# Nanobody designs against a Paenibacillus tetratricopeptide repeat protein

Target sequence: MEKALLEQLNLWHRDKEYEKIIAAILEISEQERDYDAVGHLARAMNNLERYEEAVQQLLTIDKQGENDPLWHFRLGYSYYYQSQYEEAVREFEIANKLDPEDKSALMFLD

Starting nanobody, numbered sequentially along the chain: EVQLVESGGGLVQPGGSLRLSCAASGSIGNIIIMAWYRQAPGKGRELVAGIFRGGGTVYADSVKGRFTISRDNAKNTLYLQMNSLRPEDTAVYYCAFSDQPGGTLSSLDYWGQGTLVTVSS

Backbone model:
Amino acid sequence: MEKALLEQLNLWHRDKEYEKIIAAILEISEQERDYDAVGHLARAMNNLERYEEAVQQLLTIDKQGENDPLWHFRLGYSYYYQSQYEEAVREFEIANKLDPEDKSALMFLD
Amino acid sequence: EVQLVESGGGLVQPGGSLRLSCAASGSIGNIIIMAWYRQAPGKGRELVAGIFRGGGTVYADSVKGRFTISRDNAKNTLYLQMNSLRPEDTAVYYCAFSDQPGGTLSSLDYWGQGTLVTVSS
């Protein structure tokens, strides 16, 4: 992802302009969307409560994300708000195992 | 702009109780995670308790069963009920939050200035 685009995405995220993030990433051809681009897209979709779309995007980068606690957390978050609790628990447990010092996933397991 | 102001600290004897409050001002309709951290003299800042908008909570092992985190959505206020206080609970207590959906305890964006709790005979 280009540095200029990353800076713009971070500014839009800070300002909660999630629809601008989605629009900009969707203008990139699917073949040119890297791991970080898809991660930003899915986070923006989750922030707009577009949970099913976020899952679809996250699963396109599952090979790259399987050892990243943030990828598992985002996937679990999307499942949780779709009431897919068995799937959410599985992802949150993996996120916690991959980064035990970040207790964020544990808040969803209780 | 959101600002966090802690209150309720003070001097208390071992075994006593205190209730900390954290008032959030500004436009705060999307607070996702709220947490209490503390920093004892000469030590790093550590998580005390966190509460997720959906109600889930987490506690440091050292405070489980003694401290209760809660929030009042109508008043946009975070609370920490501290019971059975011990000298090792002496610290500056900070509230912190994230207003980003999908945020984590490691990505809290807003912090209060802190309130001192001293537990001493």
């Amino acid at each position: 992802m280009e540095k200029a685009l990353l800076e713009q995405l971070n500014l839009w995220h800070r300002d909660k302009e999630y629809e601008k993030i989605i629009a900009a990433i969707l203008e990139i051809s699917e073949q040119e969307r890297d791991y970080d681009a898809v991660g930003h897209l899915a986070r923006a979709m989750n922030n707009l409560e577009r949970y099913e779309e976020a899952v679809q995007q996250l699963l396109t980068i599952d090979k790259q994300g399987e050892n990243d606690p943030l990828w598992h957390f985002r996937l679990g978050y999307s499942y949780y708000y779709q009431s897919q609790y068995e799937e959410a628990v599985r992802e949150f447990e993996i996120a916690n195992k991959l980064d035990p010092e970040d207790k964020s996933a544990l808040m969803f397991l209780d | 702009e959101v600002q966090l102001v802690e209150s309720g600290g003070g001097l208390v004897q071992p075994g006593g109780s205190l209730r900390l409050s954290c008032a959030a001002s500004g436009s705060i309709g999307n607070i996702i995670i709220m947490a209490w951290y503390r920093q004892a003299p000469g030590k790093g800042r550590e998580l005390v308790a966190g509460i997720f908008r959906g109600g889930g909570t987490v506690y440091a092992d050292s405070v489980k069963g003694r401290f209760t985190i809660s929030r009042d959505n109508a008043k946009n206020t975070l609370y920490l009920q501290m019971n059975s206080l011990r000298p090792e609970d002496t610290a500056v207590y900070y509230c912190a939050f994230s207003d980003q959906p999908g945020g984590t305890l490691s990505s809290l964006d807003y912090w209060g200035q802190g309130t001192l709790v001293t537990v001493s005979s």

All structures and binding effects here are computed rather than observed.

## CDR2 and the target's last helix

The first design makes the edit p.Phe52Arg in the binder's CDR2, where the phenylalanine rests against target Met107 and Phe108. Once it is adopted, the binder is predicted to bind much more tightly. Arg52 keeps both contacts and adds a hydrogen bond to the Met107 backbone, probably because its long stem can pack while its polar tip donates the bond. This design becomes the baseline, the best so far, on which further edits are made.

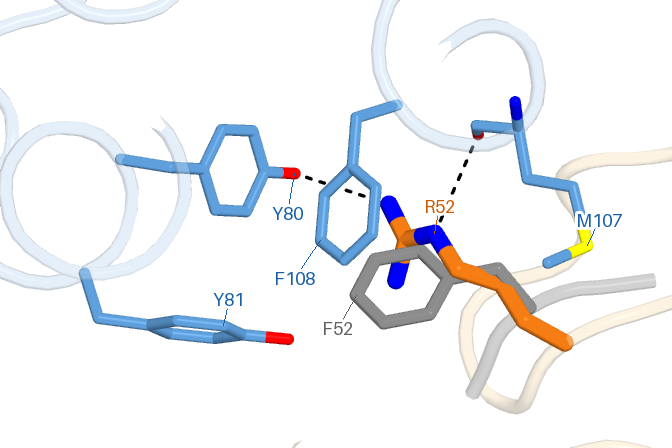
The p.Phe52Arg edit, old side chain gray and new orange, with target Tyr80, Tyr81, Met107 and Phe108 in blue. Dashes in these pictures mark polar contacts in a single prediction; the description keeps to bonds found in a majority of the models.

Next, p.Val58Leu enlarges a CDR2 residue that touches target Lys103, Leu106 and Met107. The affinity prediction is a steep decline from the baseline. Leucine meets the same residues, so its extra bulk may simply crowd them. Val58 stays.

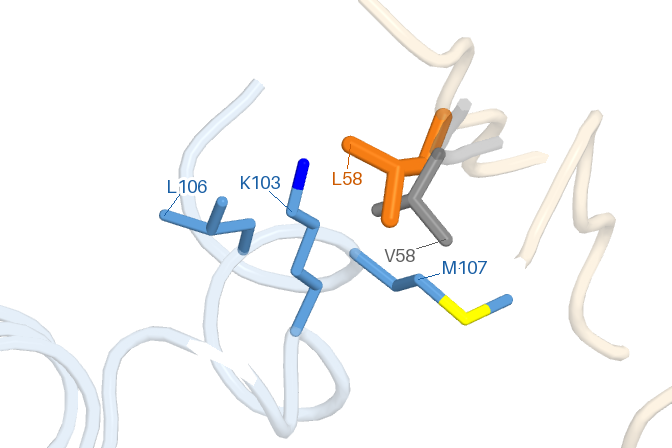
The p.Val58Leu edit beside target Lys103, Leu106 and Met107.

## CDR3 across the target's helices

The p.Gln100Trp edit replaces a glutamine that lies against target His13 and hydrogen-bonds to its backbone and to Tyr18. As long as it is included, the binder is expected to fall far short of the baseline. Tryptophan touches His13, Arg43 and Asn47 but makes neither bond, suggesting that packing cannot replace the polar fit. Gln100 stays.

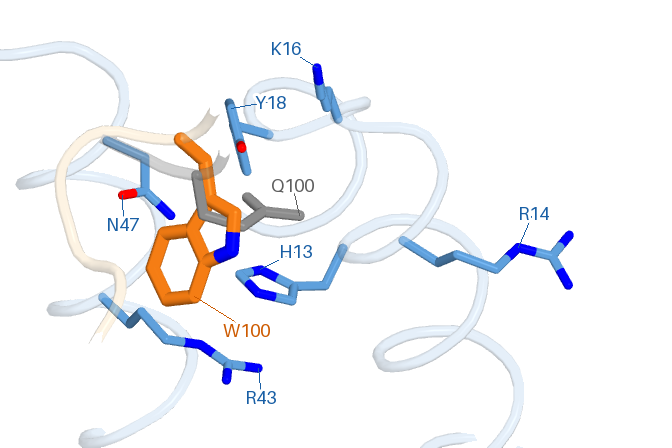
The p.Gln100Trp edit near target His13, Tyr18, Arg43 and Asn47.

One design combines p.Arg52Ile, p.Gly102Gln and p.Thr104Trp. Binder Arg52 holds the target's Met107 backbone, Gly102 makes a backbone hydrogen bond to Asn47, and Thr104 touches Phe73 and Ser104. The computed verdict is strongly detrimental. Ile52 adds contact with Tyr80, Gln102 meets Arg43, and Trp104 spreads onto Pro69, Leu70 and Asp102. Both hydrogen bonds disappear, a plausible cost, though no single edit can be blamed. None is kept.

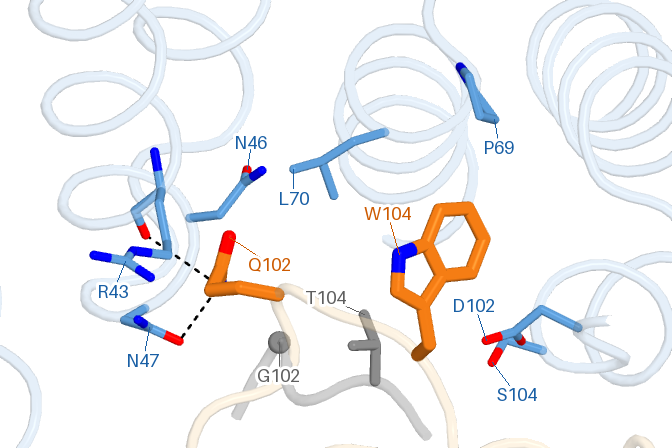
The p.Thr104Trp and p.Gly102Gln edits near target Arg43, Asn47, Pro69 and Leu70.

Another design joins p.Ile51Val, p.Gly103Asn and p.Leu105Arg. Binder Ile51 and Gly103 only graze target Met107 and Phe73, respectively, while Leu105 nestles against Lys103, Ser104 and Met107 with a backbone hydrogen bond to Ser104. With these edits, predicted binding is much looser. Val51 changes little, Asn103 bonds to His13, and Arg105 moves to Pro69 and Asp102, forming a salt bridge with the target's Asp99. Leaving the leucine's site may be costly, as may the loop's lost backbone bonds to Tyr77 and Asn47. The baseline stands.

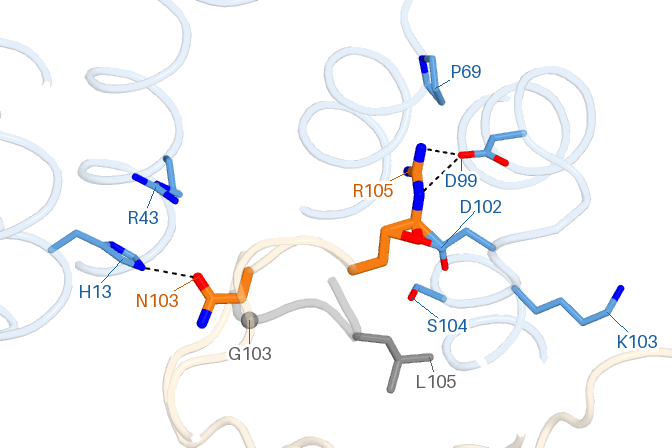
The p.Leu105Arg and p.Gly103Asn edits near target His13, Pro69, Asp99 and Asp102.

The next set is p.Gly56Phe, p.Leu105Asp and p.Ser106Gly. Binder Gly56 skims target Met107, Leu105 packs against it, and Ser106 hydrogen-bonds to Asp102. Predicted affinity drops far below the baseline. The model cannot place this binder reliably, so its contacts are unknown. A charge in the leucine's greasy site is one suspect, and the set is dropped.

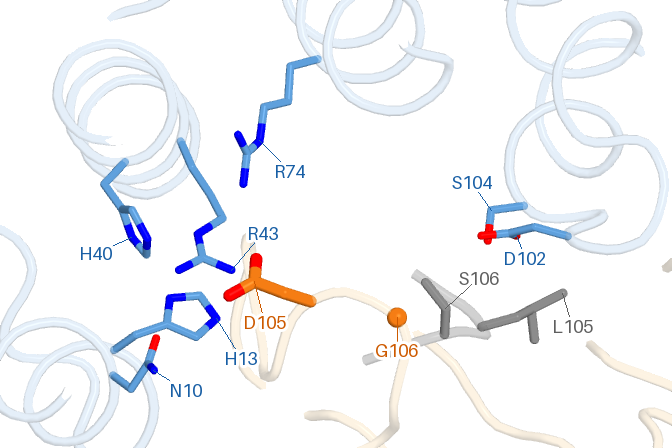
The p.Leu105Asp and p.Ser106Gly edits, laid onto the baseline's pose, near target Arg74, Asp102 and Ser104.

Alone, p.Leu105Gln changes the leucine lying against target Lys103, Ser104 and Met107. With it included, the binder is expected to underperform the baseline badly. Again no dependable complex emerges. Glutamine is similar in size but polar, suggesting that this site needs a hydrophobic side chain. Leu105 stays.

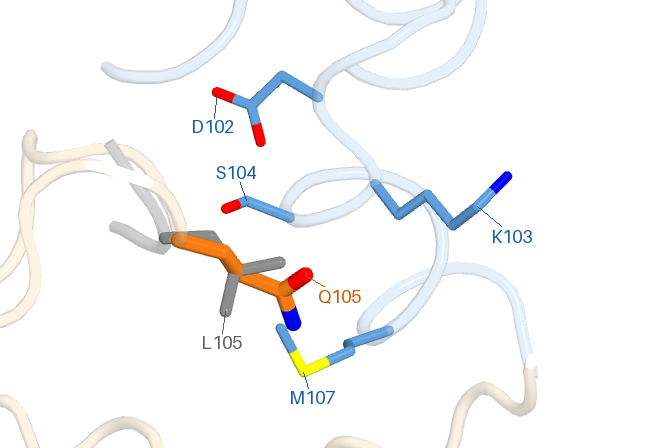
The p.Leu105Gln edit beside target Lys103, Ser104 and Met107.

## Around target Met107 and Phe73

The p.Val58Ala edit trims the valine touching target Lys103, Leu106 and Met107. The computed verdict is beneficial. Alanine gives up Met107 but keeps the other contacts, and the binder's framework Asp61 gains a salt bridge with Lys103. Considering the leucine result too, a smaller residue probably lets the surfaces settle together. This becomes the baseline.

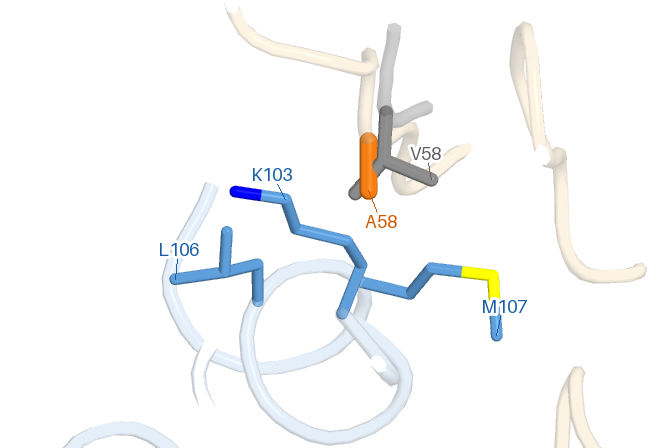
The p.Val58Ala edit beside target Lys103, Leu106 and Met107.

In CDR3, p.Gly103Phe puts a ring on a glycine that scarcely reaches target Phe73. The resulting binder is predicted to bind far more loosely. No binding arrangement is modelled with confidence; perhaps the loop lacks room for the ring. The edit is discarded.

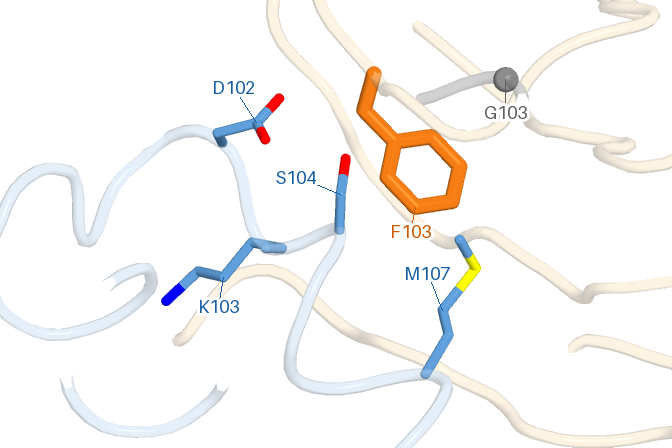
The p.Gly103Phe edit, laid onto the baseline's pose, with target Asp102, Lys103, Ser104 and Met107.

The p.Gly56Asn edit alters the CDR2 glycine at the edge of target Met107. The affinity prediction is a decline from the baseline. Asn56 touches Met107 and bonds to its backbone, but binder Arg52 loses its own bond there, along with one it makes to Tyr80 in the baseline. The new bond seems to displace better ones, so Gly56 stays.

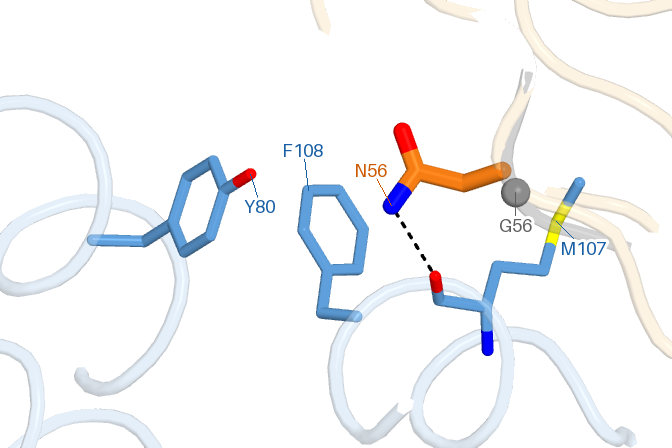
The p.Gly56Asn edit near target Tyr80, Met107 and Phe108.

## CDR1, CDR3 and the target's central helices

A design combines p.Ile32Gln, p.Pro101Leu and p.Gly103Ser. Binder Ile32 has no stable target contact, Pro101 touches Asn47 and makes a backbone bond to Tyr77, and Gly103 grazes Phe73. With all three included, the binder is expected to outbind the baseline. Gln32 brushes Tyr77, and Ser103 remains marginal. Leu101 lies against Asn47, Glu49 and Tyr77, and the backbone bonds swap partners: binder residue 101 now holds Asn47 and Gly102 holds Tyr77. The reseated loop may explain the gain, but the credit belongs to the set, which becomes the baseline.

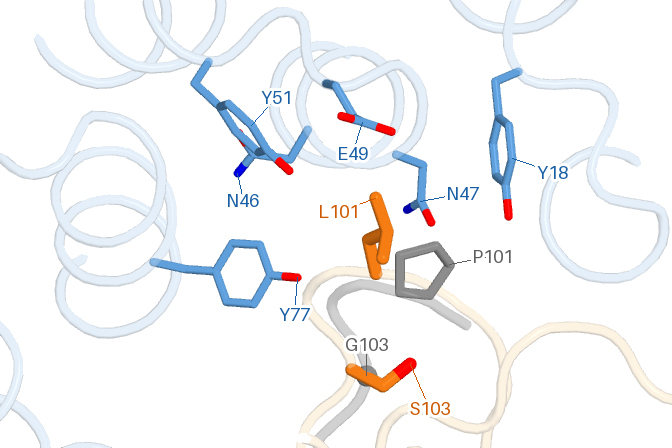
The p.Pro101Leu and p.Gly103Ser edits near target Asn47, Glu49 and Tyr77.

With p.Leu105Tyr, an aromatic ring replaces the leucine against target Lys103, Ser104 and Met107. The computed verdict is detrimental. Tyrosine keeps those contacts and the backbone bond, but binder Ala58 loses touch with Lys103. The ring may wedge neighboring surfaces apart, and Leu105 stays.

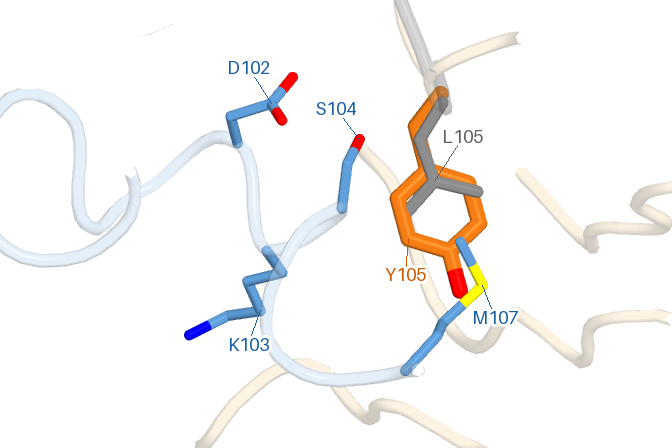
The p.Leu105Tyr edit beside target Lys103, Ser104 and Met107.

The p.Leu101Gln edit changes the residue touching target Asn47, Glu49 and Tyr77. Once it is made, the binder is predicted to bind about as before. Glutamine keeps the backbone bond to Asn47 and adds hydrogen bonds to Glu49, Tyr51 and Tyr77. These may only repay the cost of shedding water. The baseline keeps Leu101.

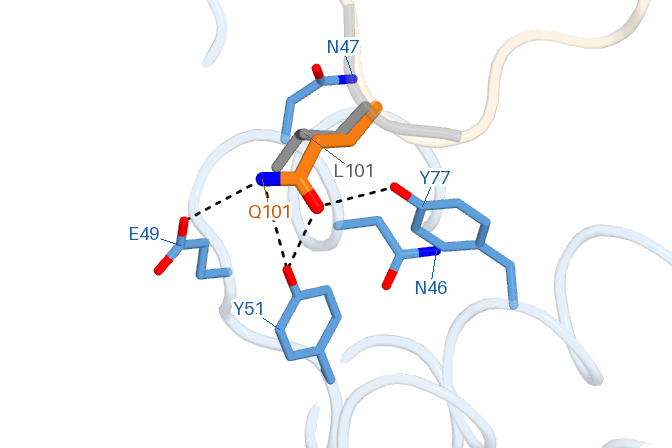
The p.Leu101Gln edit near target Asn47, Glu49, Tyr51 and Tyr77.

## Both ends of the binding site

The edits p.Gly56Asn, p.Gln100Leu and p.Leu105Glu come together. Binder Gly56 borders target Met107, Gln100 touches His13 and Lys16 and bonds to Tyr18, and Leu105 sits against Lys103, Ser104 and Met107. Computed affinity falls sharply from the baseline. The binder's placement is too uncertain to read contacts from. Each position has fared poorly when edited alone, so all may contribute, and none of the edits is kept.

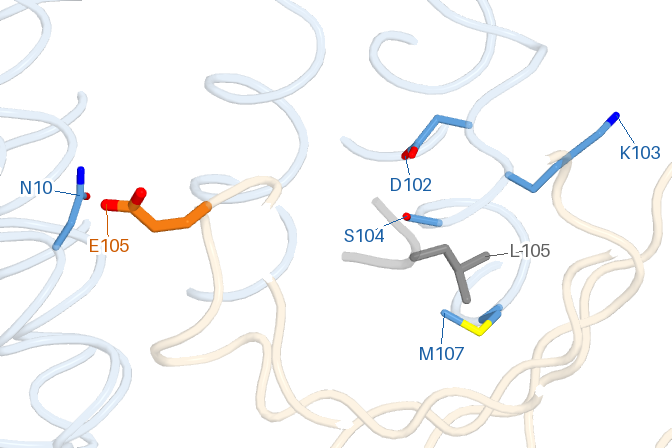
The p.Leu105Glu edit, laid onto the baseline's pose, near target Asp102, Lys103, Ser104 and Met107.

The p.Arg52Trp edit replaces the arginine that touches target Met107 and Phe108 and bonds to Tyr80 and the Met107 backbone. While it is included, the binder is expected to trail the baseline. Tryptophan keeps the packing and backbone bond but merely touches Tyr80, and binder Ala58 loses Leu106. A rigid ring apparently fits less well than a flexible side chain with several donors. Arg52 stays.

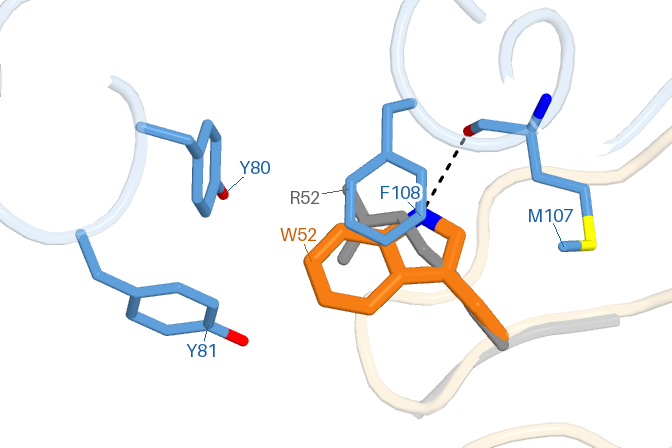
The p.Arg52Trp edit beside target Tyr80, Tyr81, Met107 and Phe108.

Another design carries p.Arg52Phe, p.Gln100Arg and p.Thr104Val. Binder Arg52 bonds to target Tyr80 and Met107, Gln100 bonds to Tyr18, and Thr104 touches Phe73 and Ser104. The predicted effect is heavily detrimental. Phe52 packs without hydrogen bonds, Arg100 trades Tyr18 for the His13 and Arg14 backbones, and Val104 keeps threonine's contacts. Reversing the earlier gain at position 52 probably contributes, though the edits are not separated here. The baseline holds.

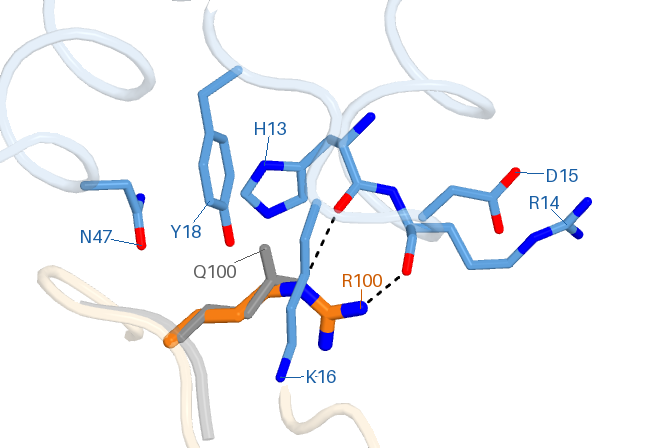
The p.Gln100Arg edit near target His13, Arg14, Lys16 and Tyr18.

The p.Tyr59Phe edit removes a hydroxyl from a CDR2 residue that hardly reaches target Lys103. The modelled binder holds the target about as before. Phe59 is equally peripheral, suggesting that the hydroxyl matters little, and a bond from binder Ser106 to target Asp102 appears without evident benefit. Tyr59 stays.

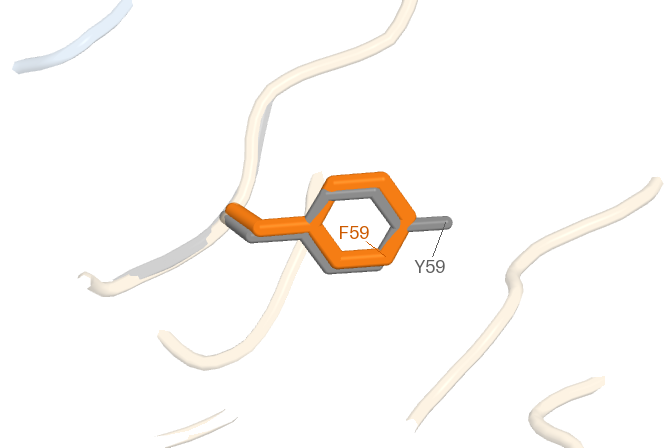
The p.Tyr59Phe edit, with no target residue near enough to be drawn.

## The whole interface

The best design carries p.Ile32Gln, p.Phe52Arg, p.Val58Ala, p.Pro101Leu and p.Gly103Ser. Its interface is confidently modelled, and it is predicted to bind far better than the starting nanobody.

Final sequence: EVQLVESGGGLVQPGGSLRLSCAASGSIGNIQIMAWYRQAPGKGRELVAGIRRGGGTAYADSVKGRFTISRDNAKNTLYLQMNSLRPEDTAVYYCAFSDQLGSTLSSLDYWGQGTLVTVSS

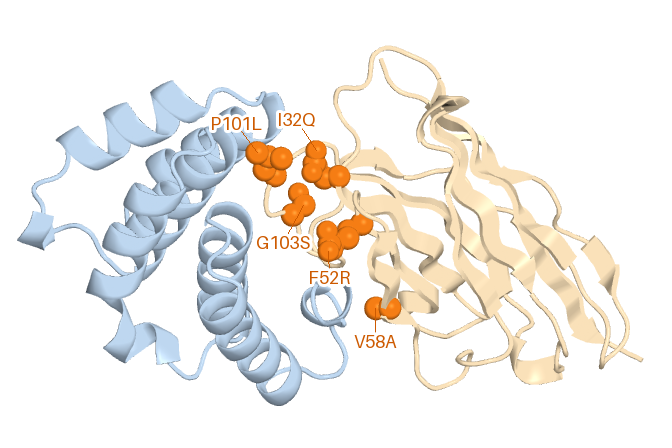
The final complex, target pale blue and binder pale orange, with side chains that differ from the start as orange spheres.

Around the target's last helix, the predictions favor arginine at binder position 52, bonding to Tyr80 and the Met107 backbone, a small alanine at 58, and leucine at 105. Binder Ile33 adds packing against Met107, while framework Leu47 and Asp61 engage Lys103.

Along the rest of CDR3, they favor Gln100 bonding to target Tyr18, beside the salt bridge from binder Asp99 to Lys16. Position 101 accepts leucine or glutamine, with the loop's backbone holding target Asn47 and Tyr77. Thr104 remains against Phe73, though it is never tested alone.

The predictions argue against polar, charged or aromatic residues at binder position 105, extra bulk at 58, and large rings at 52, 100 or 103. They also disfavor new hydrogen bonds, like that of Asn56, that come at the expense of those Arg52 already makes.